User: The target is a bacterial HicB family antitoxin from a type II toxin-antitoxin system, and the binder is a nanobody.

Target sequence: MKYEKFLVVIEKGPKNFCAYSPDLPGVFTTGKTREETERNMLEALQLHVDGMKADGDKIPRPESSALTMMVEVPTKTEAKKRLEKDKVKPNSWPKLSSRALTSR

Starting design: QVQLQESGGGLVQAGGSLRLSCAASGITLSGSNLAWYRQTPGKQRERIAIIQRSGRTNYVDSVKGRFTISRDDAKNTMYLQMNSLIPEDTAVYYCNLFGMYDDFWQLFWGRGTQVTVSS

A model of the two together, with the target as the first chain:
């Protein structure tokens, strides 16, 4: 039995959830709960892959990955202070990382 | 209420080109996944092109290299550029939107536009 792993993203809306995969565009589902949405997505993925195999289509390689990152959420005051400091130019050297400047 | 209106279909000779448009009202295309489907009589609708909210596109093999999906968020319109048309492309073409409306993730369809490719 051969298996393939596909990345699934679940997004919460105000009244329901959806799921999709970056690896298999066009496979979507919804559900009332996260758990229902996960089950529906597995069924949708399986049906899609079965259909592709029956039609002789090539199964895309799953190439997506995901991670989460912690980002500090400052107060309005802290954010403004940080932005004011960033406007103070260092010596004459241009900074590589600053440097999504206007229009670049 | 959400409405999707396709246009740009018609009769074209093999080897020709058409550009389909899908104008949306009642919902903003930005933030939605968009697709083109087509259907011939007696068959299920086939998804042929998708443009995800991220901008990532995907095509079925039968149209890859010939068809291009795109979006213009300022005009709230999606397009399908169809080049090098062949008689097998004859079908009713539907636009499809998956997005947030009235606090639900929902799926919407257009009414369809006929494309006929003569040999």

How does this design sit on the target?

Model: Every structure and binding outcome here is computed rather than measured. Numbering runs sequentially along each chain, without an antibody scheme.

The binder's CDR3 lies along the target's loop from Pro14 to Asn16 and the neighboring strands. CDR1 meets target Phe28, while CDR2 and framework Arg47 gather around target Pro25 and Gly26. CDR2 also reaches target Glu11 and Pro22.

User: What happens with phenylalanine in place of the binder's Trp105?

Model: This CDR3 tryptophan rests against target Glu11, Asn16, Phe17 and Cys18, with a backbone hydrogen bond to Asn16. Predicted binding is unchanged. Phenylalanine keeps those contacts and adds target Gly13, though binder Gln52 leaves target Pro25. A smaller hydrophobic ring apparently suffices. Only improvements are carried forward, so the starting sequence remains the working design.

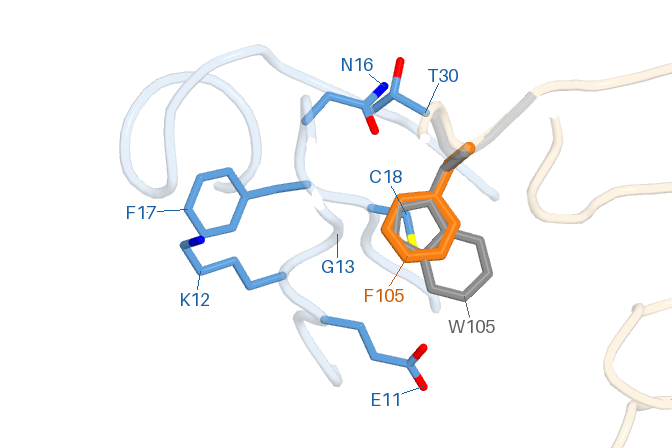
Phenylalanine (orange) in place of Trp105 (gray), with target residues in blue, including Glu11, Asn16, Phe17 and Cys18. Dashes in these pictures mark polar contacts in a single prediction; the discussion ignores those that don't recur across predictions.

User: And aspartate in place of Asn58?

Model: Asn58, in CDR2, touches target Pro25. The substitution is predicted to be harmless. Aspartate keeps the contact, probably because it has nearly the same size and shape.

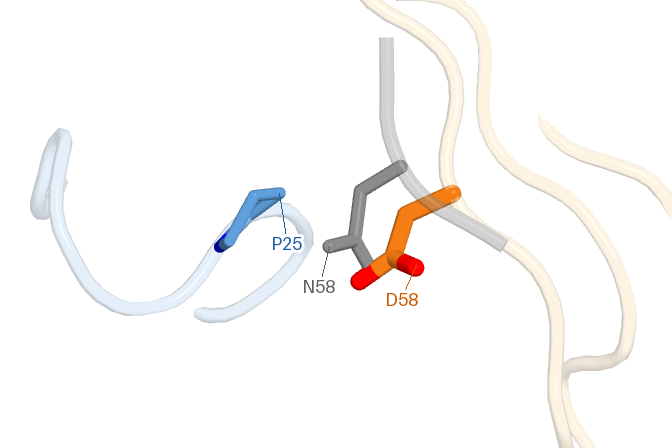
Aspartate in place of Asn58, beside target Pro25.

User: What about glutamine in place of Phe104?

Model: Phe104, in CDR3, lies against target Lys15 and Asn16. Computed binding holds level. Glutamine touches both, suggesting that the ring is dispensable, while binder Gln52 loses its contact with target Pro25.

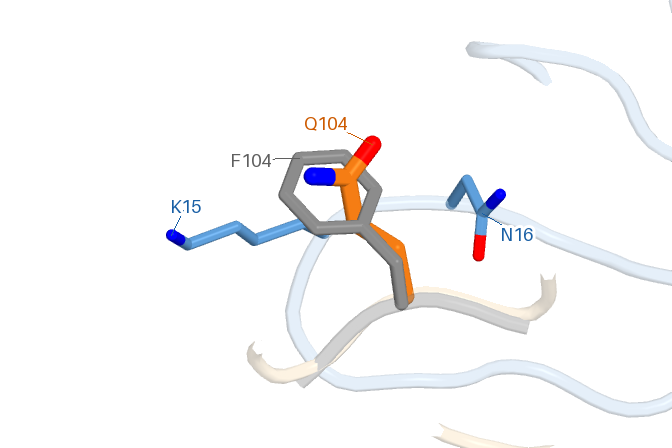
Glutamine in place of Phe104, with target Lys15 and Asn16.

User: How does lysine in place of Arg56 fare?

Model: This CDR2 arginine hydrogen-bonds to the backbone of target Pro22. The candidate is a comparable predicted binder. Lysine only grazes Pro22, and the binder's Gln52 contact goes too, so neither interaction seems to contribute much.

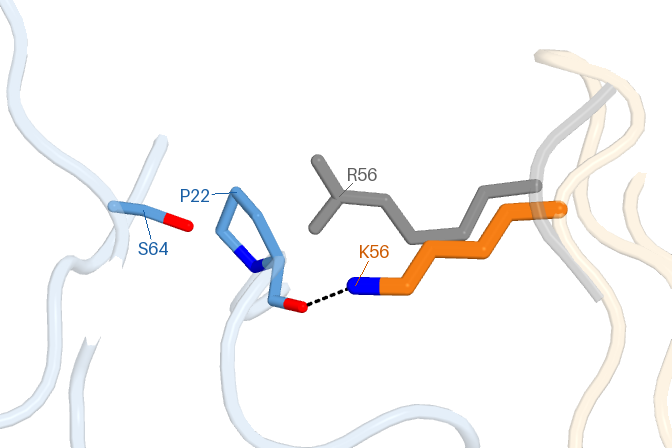
Lysine in place of Arg56, with target Pro22 and Ser64.

User: And arginine in place of Met100?

Model: Met100, in CDR3, sits against target Pro14. Computed binding goes down sharply. The candidate cannot be placed reliably on the target, so its contacts are unknown. A charged side chain may be a poor replacement for methionine against the nonpolar proline ring.

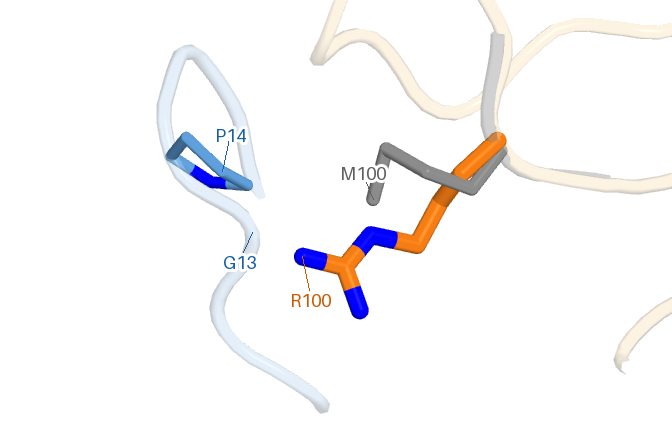
Arginine in place of Met100, with target Gly13 and Pro14.

User: What does histidine in place of Trp105 do?

Model: The tryptophan spans target Glu11 and Asn16 through Cys18. This substitution is predicted to destabilize the complex severely, and no dependable arrangement emerges. Since phenylalanine is tolerated, histidine is probably too polar or too small for this patch.

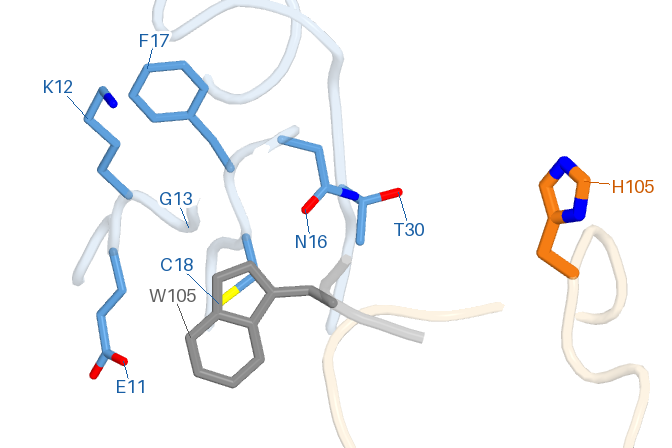
Histidine in place of Trp105, laid onto the working design's pose, with target residues including Glu11, Asn16, Phe17 and Cys18.

User: What about glycine in place of Asp103?

Model: Asp103, in CDR3, contacts target Pro14 and Lys15, and its backbone hydrogen-bonds to that of Lys15. Predicted binding is essentially unchanged. Glycine loses the packing but keeps the bond, which needs no side chain. Binder Asp102 gains a backbone hydrogen bond and a salt bridge to target Lys15, perhaps compensating, while the binder's Gln52 contact drops out.

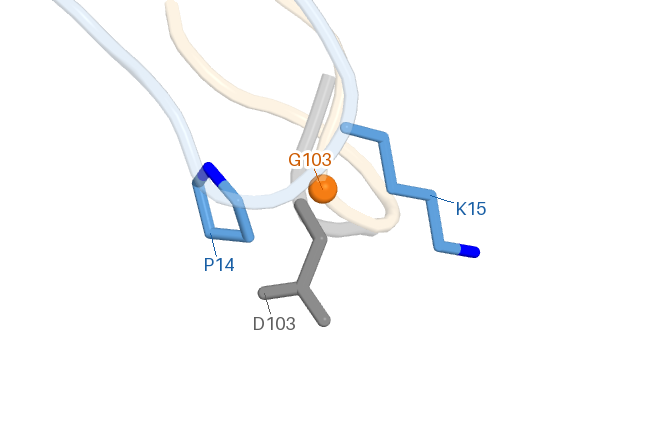
Glycine in place of Asp103, with target Pro14 and Lys15.

User: And threonine in place of Arg56?

Model: The arginine reaches the backbone of target Pro22. Replacing it is predicted to be harmless. Threonine makes no lasting contact with the target, and binder Gln52 again leaves target Pro25. As with lysine, the hydrogen bond looks expendable.

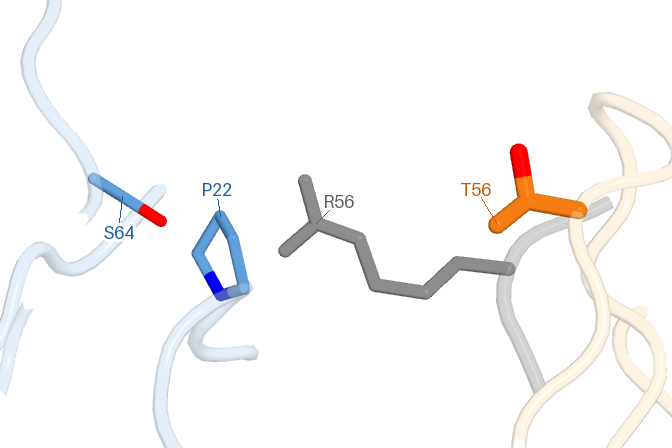
Threonine in place of Arg56, with target Pro22 and Ser64.

User: What happens with asparagine in place of Arg53?

Model: Arg53, in CDR2, forms a salt bridge with target Glu11. The candidate is a poorer predicted binder, and its position on the target is uncertain. Short, neutral asparagine cannot supply that charge pairing, which is the likely cost.

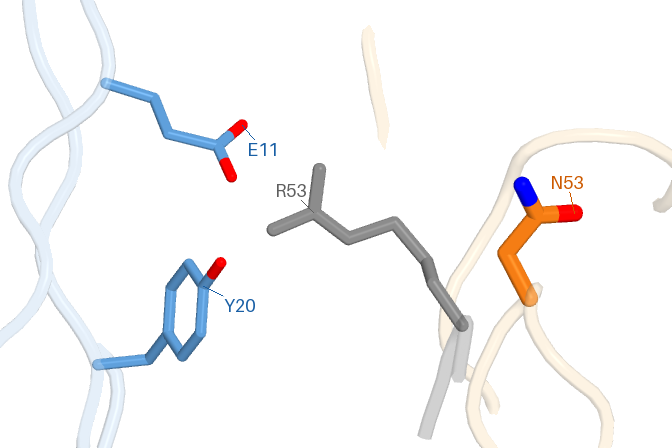
Asparagine in place of Arg53, with target Glu11 and Tyr20.

User: How about threonine in place of Phe104?

Model: The phenylalanine leans on target Lys15 and Asn16. Computed binding stays about the same. Threonine merely brushes them, binder Asp102 gains a salt bridge with target Lys15, and the binder's Gln52 contact disappears. Close packing here seems optional.

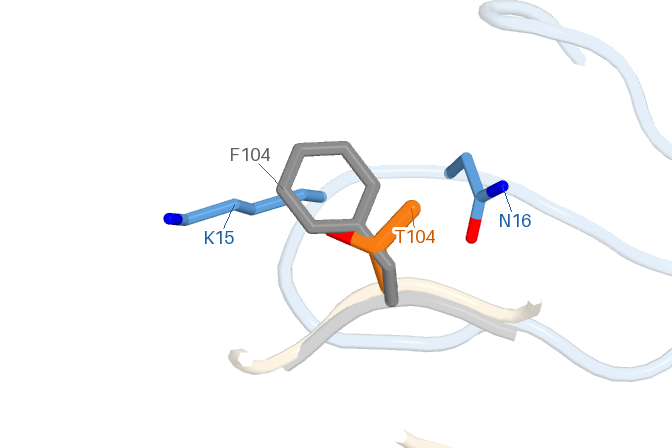
Threonine in place of Phe104, with target Lys15 and Asn16.

User: And asparagine in place of Met100?

Model: Methionine covers target Pro14. The substitution is predicted to be very harmful, leaving no trustworthy placement. Neutral asparagine and charged arginine both fare badly, which suggests that the shared problem is losing a hydrophobic contact.

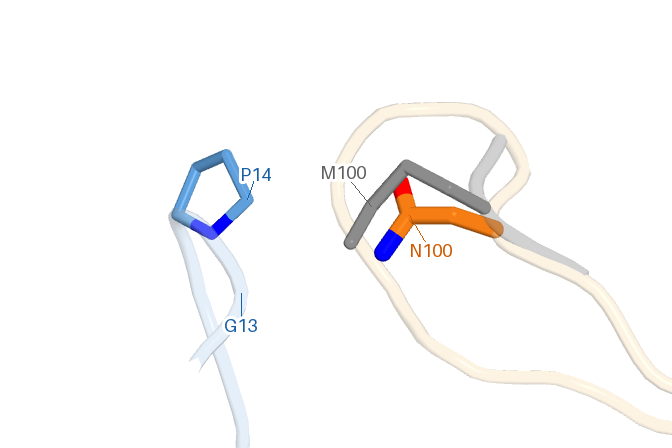
Asparagine in place of Met100, with target Gly13 and Pro14.

User: What does glutamate in place of Ile50 do?

Model: Ile50, in CDR2, touches target Pro25 and Phe28. Predicted binding is unchanged. Glutamate keeps Pro25 but loses Phe28, and binder Gln52 comes off Pro25. This position apparently need not be hydrophobic.

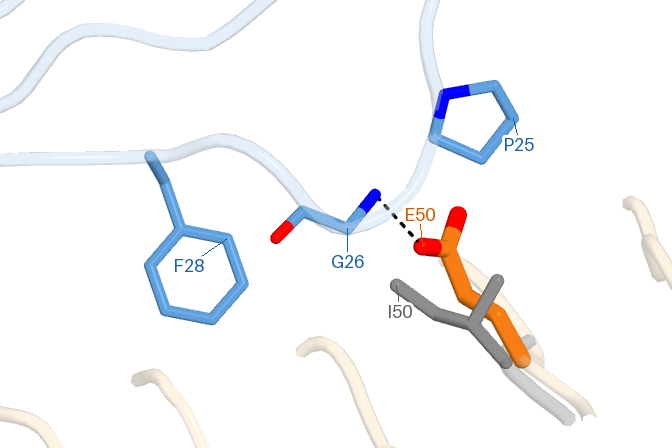
Glutamate in place of Ile50, with target Pro25, Gly26 and Phe28.

User: What about tryptophan in place of Asn33?

Model: Asn33, in CDR1, meets target Phe28. Computed binding goes up greatly. Tryptophan lies against both Phe28 and target Tyr20, and its broad ring probably buries aromatic surface that the small asparagine leaves exposed. This candidate becomes the working design.

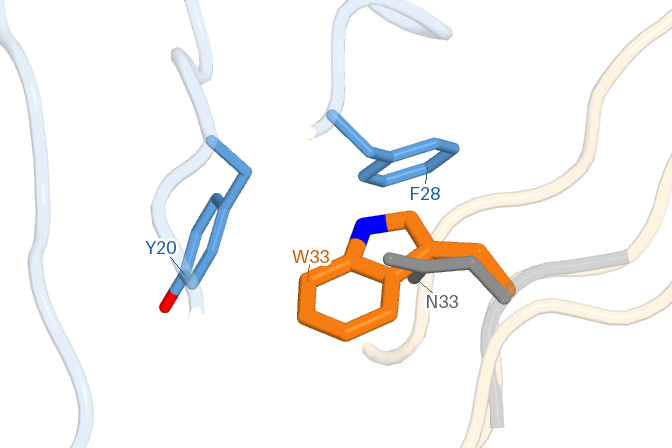
Tryptophan in place of Asn33, with target Tyr20 and Phe28.

User: With Trp33 kept, how does arginine in place of Asn58 fare?

Model: Asn58 still touches target Pro25. Predicted binding is reduced, so asparagine stays. Arginine also touches Pro25, and the contacts do not explain the drop. Given that aspartate is tolerated in the starting design, extra length or positive charge may be responsible.

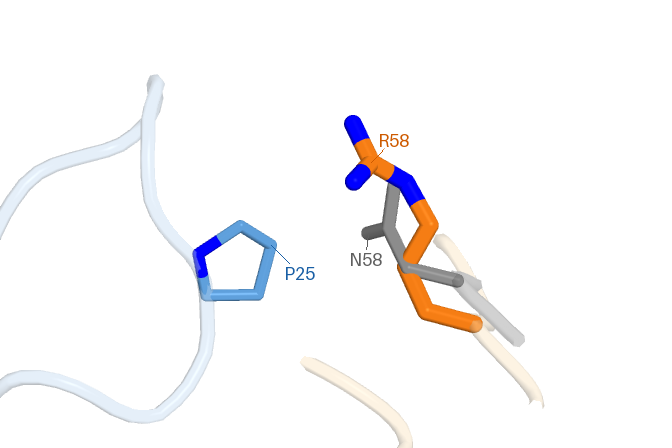
Arginine in place of Asn58, beside target Pro25.

User: And glutamate in place of Phe104?

Model: In the working design, Phe104 still lies against target Lys15 and Asn16. The substitution is predicted to be harmless, but without a gain it is not kept. Glutamate holds both contacts, and binder Asp102 adds a backbone hydrogen bond and a salt bridge to target Lys15. Added contacts evidently need not improve predicted binding.

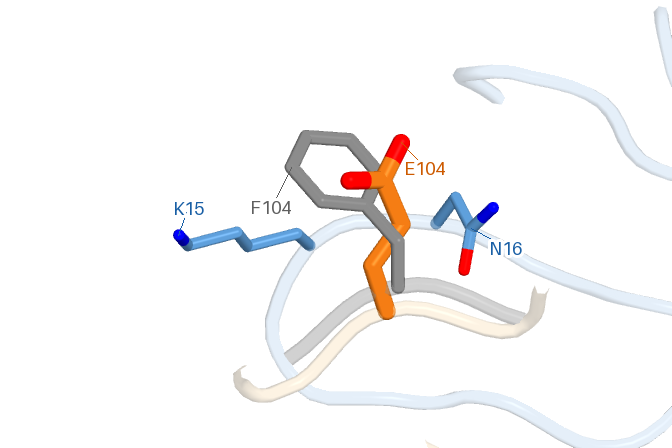
Glutamate in place of Phe104, with target Lys15 and Asn16.

User: What happens with aspartate in place of Ile50?

Model: With Trp33 present, Ile50 touches target Pro25 but no longer Phe28. The substitution is predicted to stabilize the complex and joins Trp33 in the working design. Aspartate stays against Pro25, which gains a contact with binder Arg47 and loses that with binder Gln52. The short acidic side chain may help position Arg47. Glutamate's neutral result could reflect its greater length or the absence of Trp33 in that candidate.

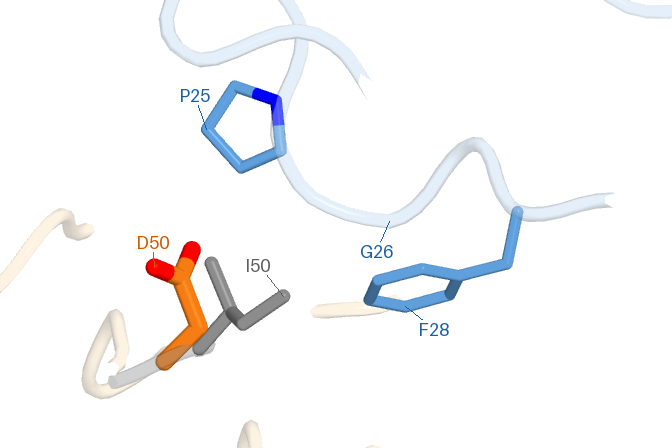
Aspartate in place of Ile50, with target Pro25, Gly26 and Phe28.

User: And tryptophan in place of Asp50?

Model: Asp50 sits against target Pro25. This candidate is a far poorer predicted binder, so aspartate stays. Tryptophan still touches Pro25, so the contacts alone give no reason. Isoleucine, glutamate and aspartate are all accommodated, which points to excess bulk.

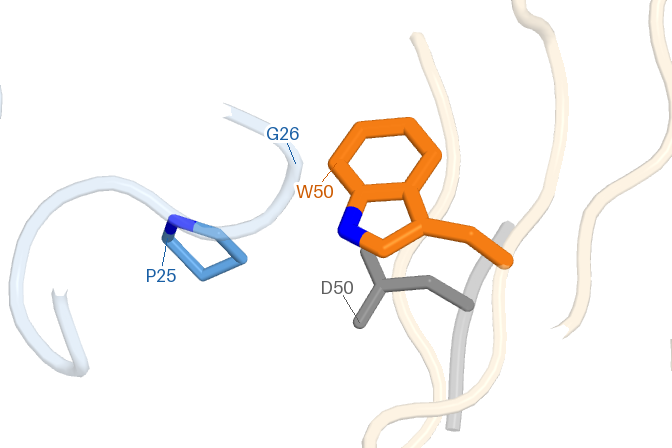
Tryptophan in place of Asp50, with target Pro25 and Gly26.

User: Which design comes out best overall?

Model: The one with tryptophan in place of Asn33 and aspartate in place of Ile50. It is a far better predicted binder than the start, although confidence in its modelled interface is only moderate.

Final design: QVQLQESGGGLVQAGGSLRLSCAASGITLSGSWLAWYRQTPGKQRERIADIQRSGRTNYVDSVKGRFTISRDDAKNTMYLQMNSLIPEDTAVYYCNLFGMYDDFWQLFWGRGTQVTVSS

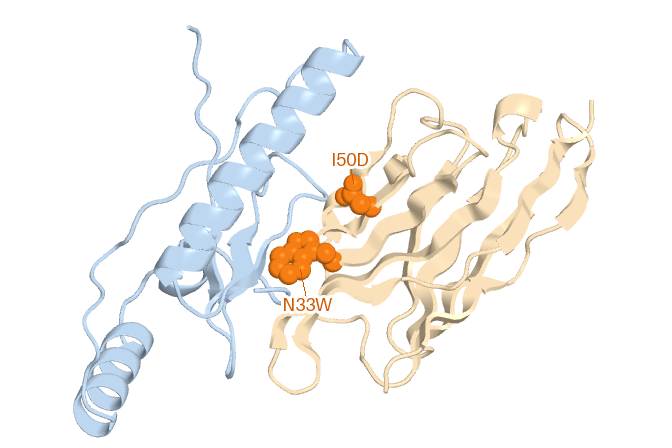
The whole final complex, with the target pale blue, the binder pale orange, and the substituted Trp33 and Asp50 side chains as orange spheres.

User: What does this target want from a binder?

Model: The predictions favor hydrophobic cover at several binder positions: tryptophan at 33 over target Tyr20 and Phe28, methionine at 100 against target Pro14, and tryptophan or phenylalanine at 105 along target Asn16 through Cys18. Binder Phe98 also contacts target Cys18, Phe28 and Thr30, though no substitution tests it.

They also favor binder Arg53, which pairs with target Glu11 and, in the final design, hydrogen-bonds to target Tyr20. Beside target Pro25, compact side chains do best: aspartate at binder position 50, and asparagine or possibly aspartate at 58. Binder positions 56, 103 and 104 tolerate every replacement tried.

What the predictions advise against in the binder is a polar residue at 100, histidine at 105, loss of the charge at 53, and bulk near target Pro25, such as tryptophan at 50 or arginine at 58.